# Reading a minibinder's interface with a DUF4358 protein

A lone histidine sits among the tyrosines and leucines of the binding site on this target, a DUF4358 domain-containing protein from a Clostridiaceae bacterium. A 65-residue minibinder lays two helices across that site. All structures and binding outcomes here are computed predictions, not measurements.

Target sequence: MKLKSKMLAIMLTAVTLFSLSACGKKAISAEKYQKIMVDAGMTVEIGEDMQEGVKSYYLASDLTRLSYLEFYESEAAAKAQFDEAVKEMRSMEAEINATDDGVAAHFEVVVSEASDINKLTASMGSEEAGFGFDKVIIIQVDDMLLLVHSYAAVADGTKAVDELVDKLGY

Starting binder: MMDLYLKNLREVYKQGFKVAKAIKKVKEDGDDDDDEIKDVIDAIDKFFDKNDKLVDSLKEKAKNN

Each mutant is made from the working design, the best so far, and compared with it. Changed residues belong to the binder; the residues they contact belong to the target.

## 1. R10V and A62P

R10, on the first helix, forms salt bridges with E88 and E95, hydrogen-bonds to S91 and touches M92. A62, on the second, makes a backbone hydrogen bond to Y57. Do these changes improve complementarity?

Result: No, predicted binding worsens. V10 keeps only M92, and P62 has no steady contact. Valine cannot pair with acids and proline lacks a backbone NH, so either may be responsible.

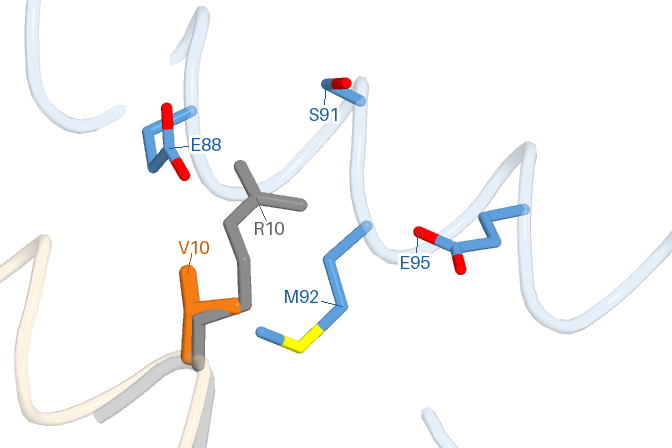
R10V beside target E88, S91, M92 and E95, with the old side chain gray, the new one orange and the target blue. Dashes in these pictures mark polar contacts in a single prediction; some don't hold up in repeat predictions, and the text doesn't count them.

## 2. Y5R, F47Y and L58M

Y5 lies against L66, Y68, V136 and L147 and hydrogen-bonds to the histidine, H149. F47 touches A153, while L58 meets L59, L66 and Y68. Would these changes impair recognition?

Result: Yes, recognition is predicted to suffer. Y47 adds a hydrogen bond to D134 and M58 keeps leucine's partners, but R5 turns toward E70. Leaving the hydrophobic patch probably costs more than that salt bridge repays.

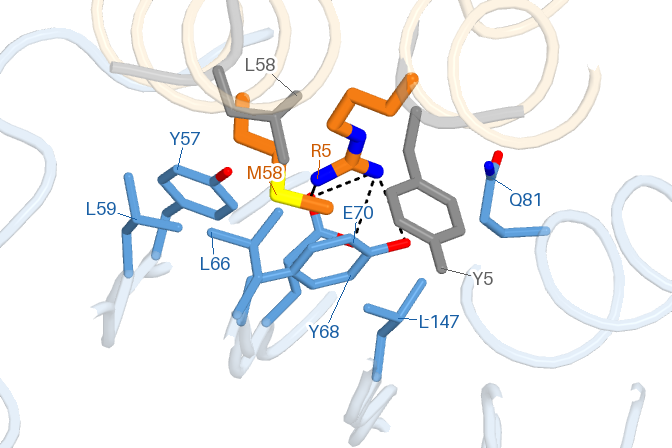
Y5R and L58M near target L59, L66, Y68 and E70.

## 3. M2W, Y5E and Y13V

M2 nestles among Y68, A85, I138 and L145, and Y5 covers its hydrophobic patch. Y13 contacts I96, F107 and M124 and hydrogen-bonds to D134. Stronger binder, weaker binder or no change?

Result: A far weaker binder in the prediction. W2 extends to E70 and Q81, V13 loses D134, and E5 only grazes Y68. Replacing the ring at position 5 with a charge is again a suspect.

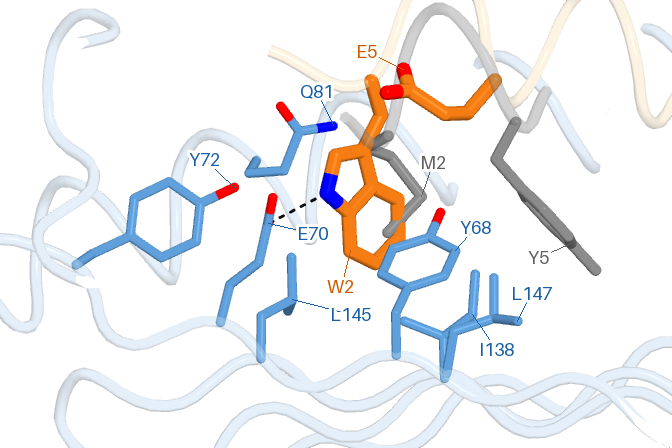
M2W and Y5E near target Y68, E70, Q81 and L147.

## 4. K24E and K59F

K24 hydrogen-bonds to the backbone of G102, and binder K59 rests on target L59. Will the mutant engage more strongly?

Result: Yes, more strongly, as modelled, and it becomes the working design. E24 touches A104, while F59 spreads over E45, L59 and S61. A ring plausibly covers this strand surface better than lysine, though neither change is tested alone.

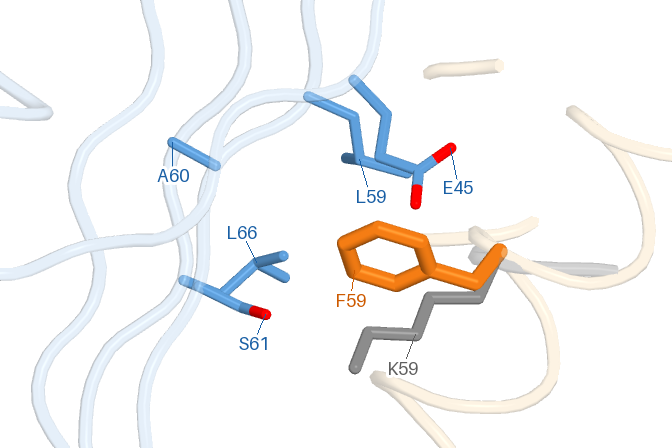
K59F over target E45, L59 and S61.

## 5. F17L and L58F

F17 contacts I96, T99, D100 and A105; L58 sits on L59, L66 and Y68. Does the mutant hold on any differently?

Result: Yes, it is predicted to lose some hold. L17 gives up I96 and A105. F58 finds no new partners, and binder Y5 loses Y68, perhaps through crowding by the larger ring.

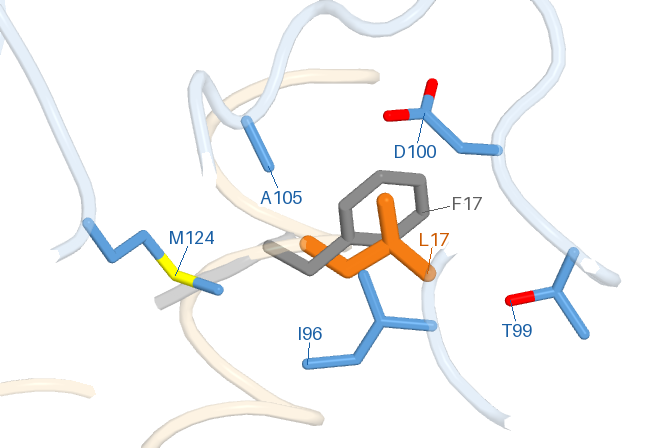
F17L near target I96, T99, D100 and A105.

## 6. K21Q, N51H and N65S

K21 pairs with D100, N51 rests on Y151, and terminal N65 brushes M50 and Y57. Do these changes improve the fit?

Result: No, predicted binding is about the same. H51 hydrogen-bonds to D134 and H149, S65 touches M50, and Q21 trades its salt bridge for A104. Gains and losses may cancel.

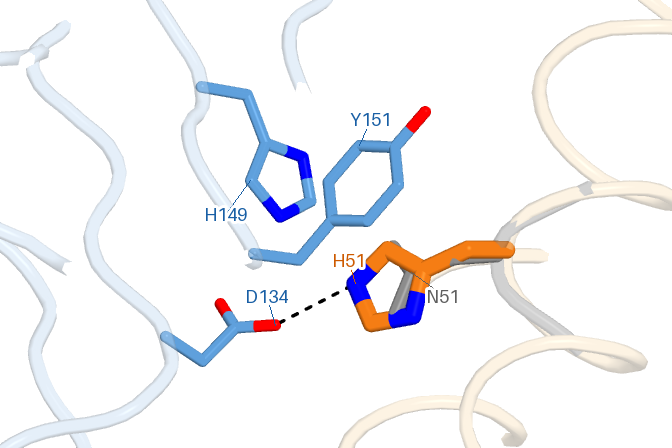
N51H beside target D134, H149 and Y151.

## 7. F17L, E24M and N51S

F17 lies by I96 and T99, E24 by A104, and N51 on Y151. True or false: this mutant impairs recognition?

Result: False; modelled recognition stays steady. L17 again loses I96, M24 reaches E128 and A129, and S51 keeps Y151. F17L can evidently be accommodated, shifting suspicion in mutant 5 toward L58F.

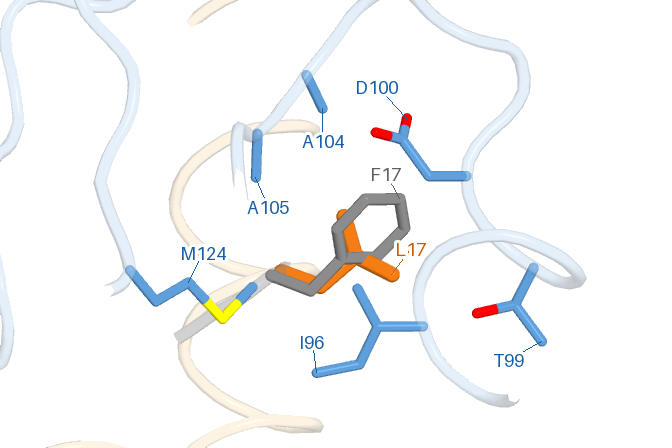
F17L near target I96, T99, D100 and A104.

## 8. M1K, R10H and N65L

M1 lies on Y57 and Y68, R10 bridges E88 and E95, and N65 barely reaches the target. Is this binder stronger, weaker or unchanged?

Result: Far weaker by prediction, with no reliable placement from which to read contacts. Histidine is shorter than arginine and mostly uncharged, so lost salt bridges are one possible cause.

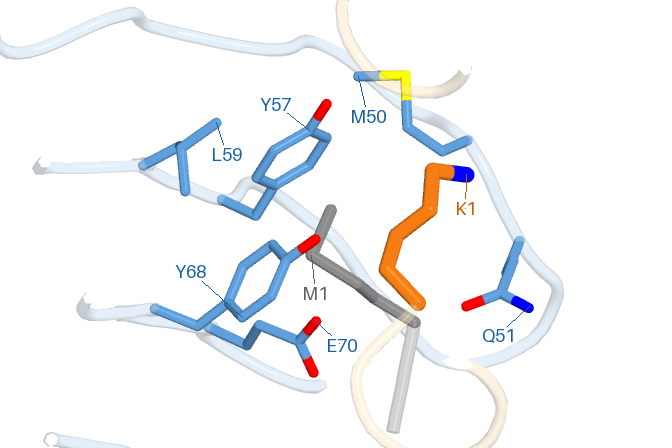
M1K near target Y57, Y68 and E70.

## 9. Y13L and F17V

Y13 contacts M92, I96, F107, A122, M124 and D134, with F17 a turn away beside I96 and T99. Will smaller side chains engage more strongly?

Result: No, about as strongly in the model. L13 retains the hydrophobic M92, I96, F107 and M124, and V17 touches I96 and M124. Neither position appears to require a ring.

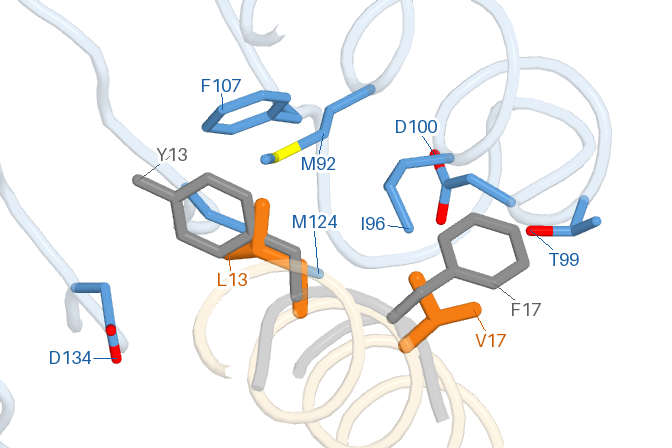
Y13L and F17V around target I96, F107 and M124.

## 10. Y5V, F17Y and A62W

Y5 spans the strands from L66 to H149, F17 meets I96 and T99, and A62 sits against Y57. Does swapping them alter the hold?

Result: Yes, the predicted hold loosens. Y17 hydrogen-bonds to T99 and D101, and W62 reaches E45 and I46, but V5 keeps only Y68 and L147. Being hydrophobic may not suffice at position 5 without tyrosine's reach.

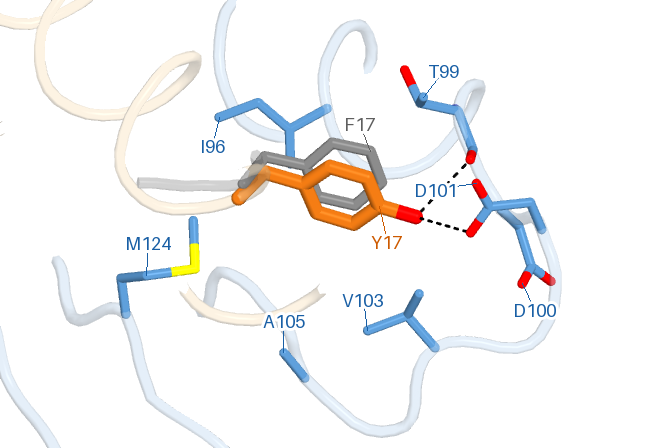
F17Y near target I96, T99, D101 and V103.

## 11. Y13L, G16A and N51H

Y13 sits among I96, F107 and M124, G16 scarcely touches M124 and F133, and N51 rests on Y151. Does complementarity improve?

Result: Yes, predicted binding improves, and this becomes the working design. L13 keeps those hydrophobic partners, A16 settles against M124 and F133, and H51 hydrogen-bonds to D134. Alanine probably fills a small gap and steadies the helix. Y13L and N51H appeared earlier in neutral mutants, which points toward G16A or the combination without proving either.

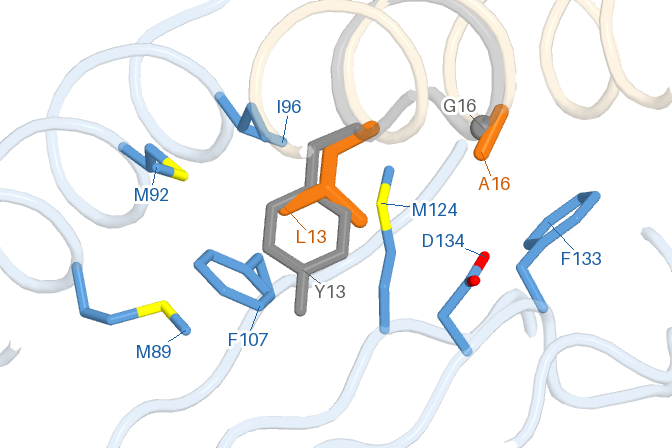
Y13L and G16A against target I96, F107, M124 and F133.

## 12. L9I and F59Y

L9 contacts M89 and M92 on the target's helix, and F59 covers E45, L59 and S61. Would these conservative changes impair recognition?

Result: Yes, the prediction is poorer. I9 loses M89, and neighbouring binder Y5 loses V136 and H149. Y59 hydrogen-bonds to S61 but leaves E45. Shape may matter here even when the chemistry barely changes.

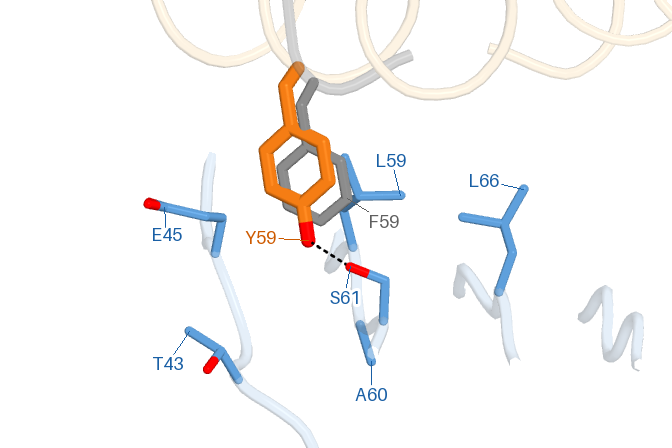
F59Y over target E45, L59 and S61.

## 13. M1L and K21Q

M1 rests on Y57 and Y68, its backbone bonded to E52. K21 forms a salt bridge with D101. Stronger, weaker or no change?

Result: Weaker, as computed. L1 shifts from E52 to E70, and binder K61 also loses E52. Q21 keeps a hydrogen bond to D101 without the charge pairing. Since K21Q is tolerated in mutant 6, the rearrangement around position 1 seems the likelier cause.

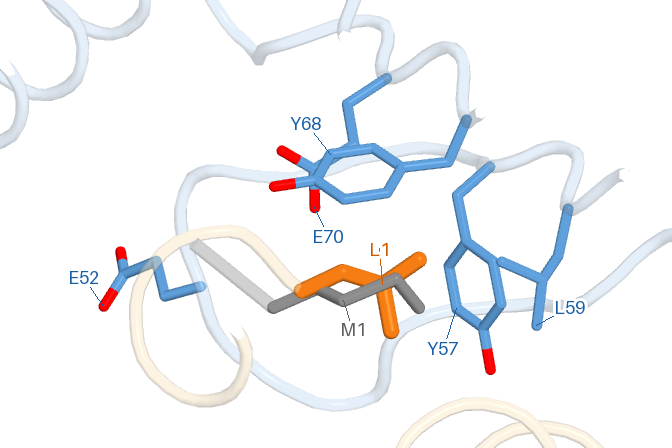
M1L among target E52, Y57, Y68 and E70.

## 14. M1V, V12N and A20I

M1 contacts E52, Y57 and Y68, V12 skims D134, and A20 fits against A104 and F133. Will this mutant engage more strongly?

Result: No, far less strongly in the prediction. V1 moves toward Q51 and E70, N12 has no steady partner, and I20 shifts to A105 and M124. Binder A16 loses M124 and H51 loses its bond to D134, suggesting that isoleucine crowds a close fit.

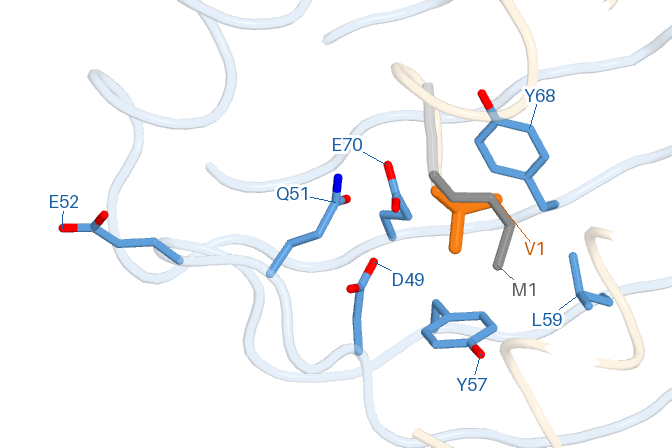
M1V among target Q51, Y57, Y68 and E70.

## 15. F17T and A62L

F17 now touches T99 and A104, while A62 bonds through its backbone to Y57. Does the mutant hold on differently?

Result: Not really; the predicted hold is much the same, so the working design stays. T17 makes only glancing contacts, while L62 spreads across E45, G47, Y57 and L59. Either position 17 contributes little or the added packing compensates.

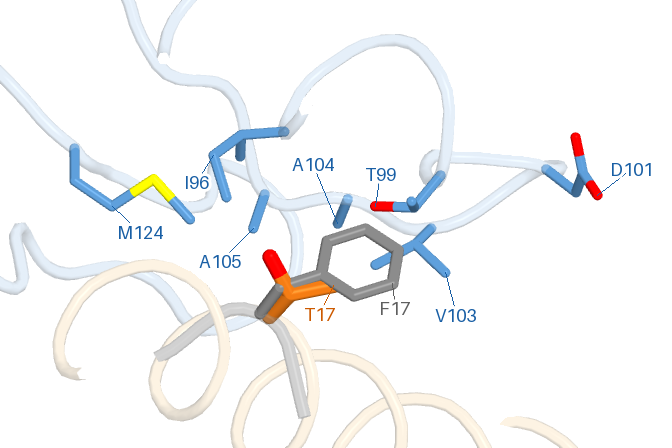
F17T near target I96, T99, A105 and M124.

## 16. M1L, F17V and F59E

M1 meets E52, Y57 and Y68, F17 meets T99 and A104, and F59 covers E45, L59 and S61. Do these changes improve the fit?

Result: No, modelled binding worsens. L1 again leaves E52, and V17 hardly contacts the target. E59 hydrogen-bonds to S61 but brings its negative charge close to E45, where repulsion is likely.

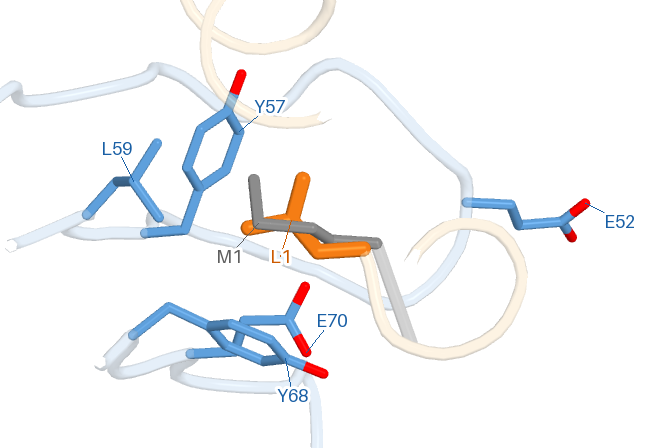
M1L near target E52, Y57, Y68 and E70.

## 17. Y5K, L6N and F47L

Y5 covers the patch around L147 and H149, L6 contacts A85, E88 and M92, and F47 touches F133. Would these changes impair recognition?

Result: Yes, predicted recognition falls sharply, and the binder shifts position. K5 keeps Y68 and pairs with E70, N6 retains only E88, and L47 moves to Y151. Making adjacent hydrophobic contacts polar probably unseats the first helix.

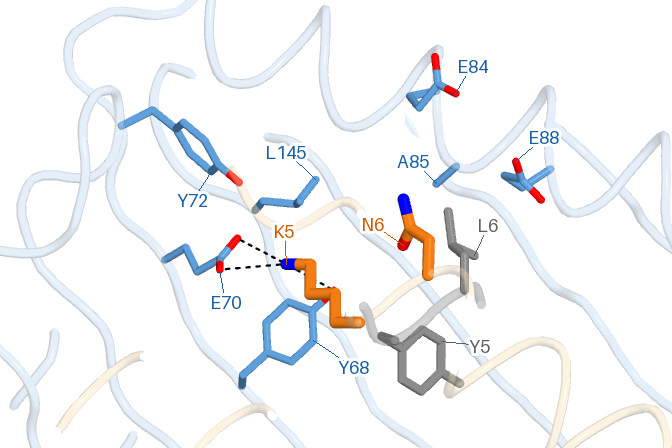
Y5K and L6N near target Y68, E70, A85 and E88.

## What this target wants

The best design is mutant 11, carrying Y13L, G16A, K24E, N51H and K59F. It is predicted to bind far better than the start, with a confidently modelled interface.

Final binder: MMDLYLKNLREVLKQAFKVAKAIEKVKEDGDDDDDEIKDVIDAIDKFFDKHDKLVDSLFEKAKNN

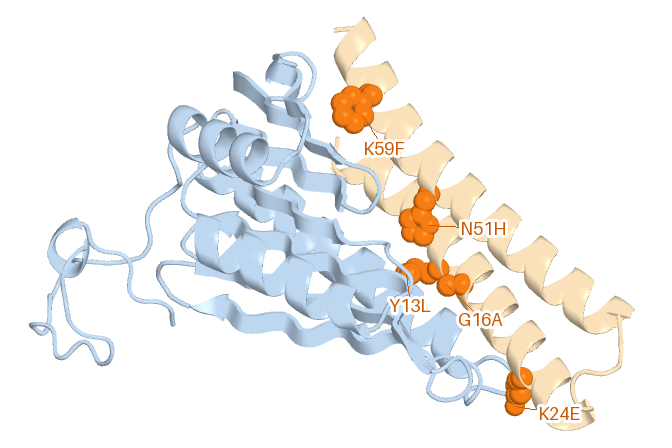
The final complex, with the target pale blue, the binder pale orange and the changed side chains as orange spheres.

Because changes come in groups, individual preferences remain inferences. The predictions favor a hydrophobic face on the binder's first helix, built from M2, Y5, L6, L9 and L13, with tyrosine at position 5 reaching target H149. They also favor methionine at 1, arginine at 10 between target E88 and E95, and small alanines at 16 and 20 against target F133. Position 17 is more forgiving, accepting leucine, valine or threonine in neutral mutants.

On the second helix, they favor histidine at 51 beside target D134, leucine at 58, and phenylalanine at 59 over target L59. They disfavor charged or small residues at 5, a polar residue at 6, bulk at 20, an acid at 59 beside target E45, and proline at 62.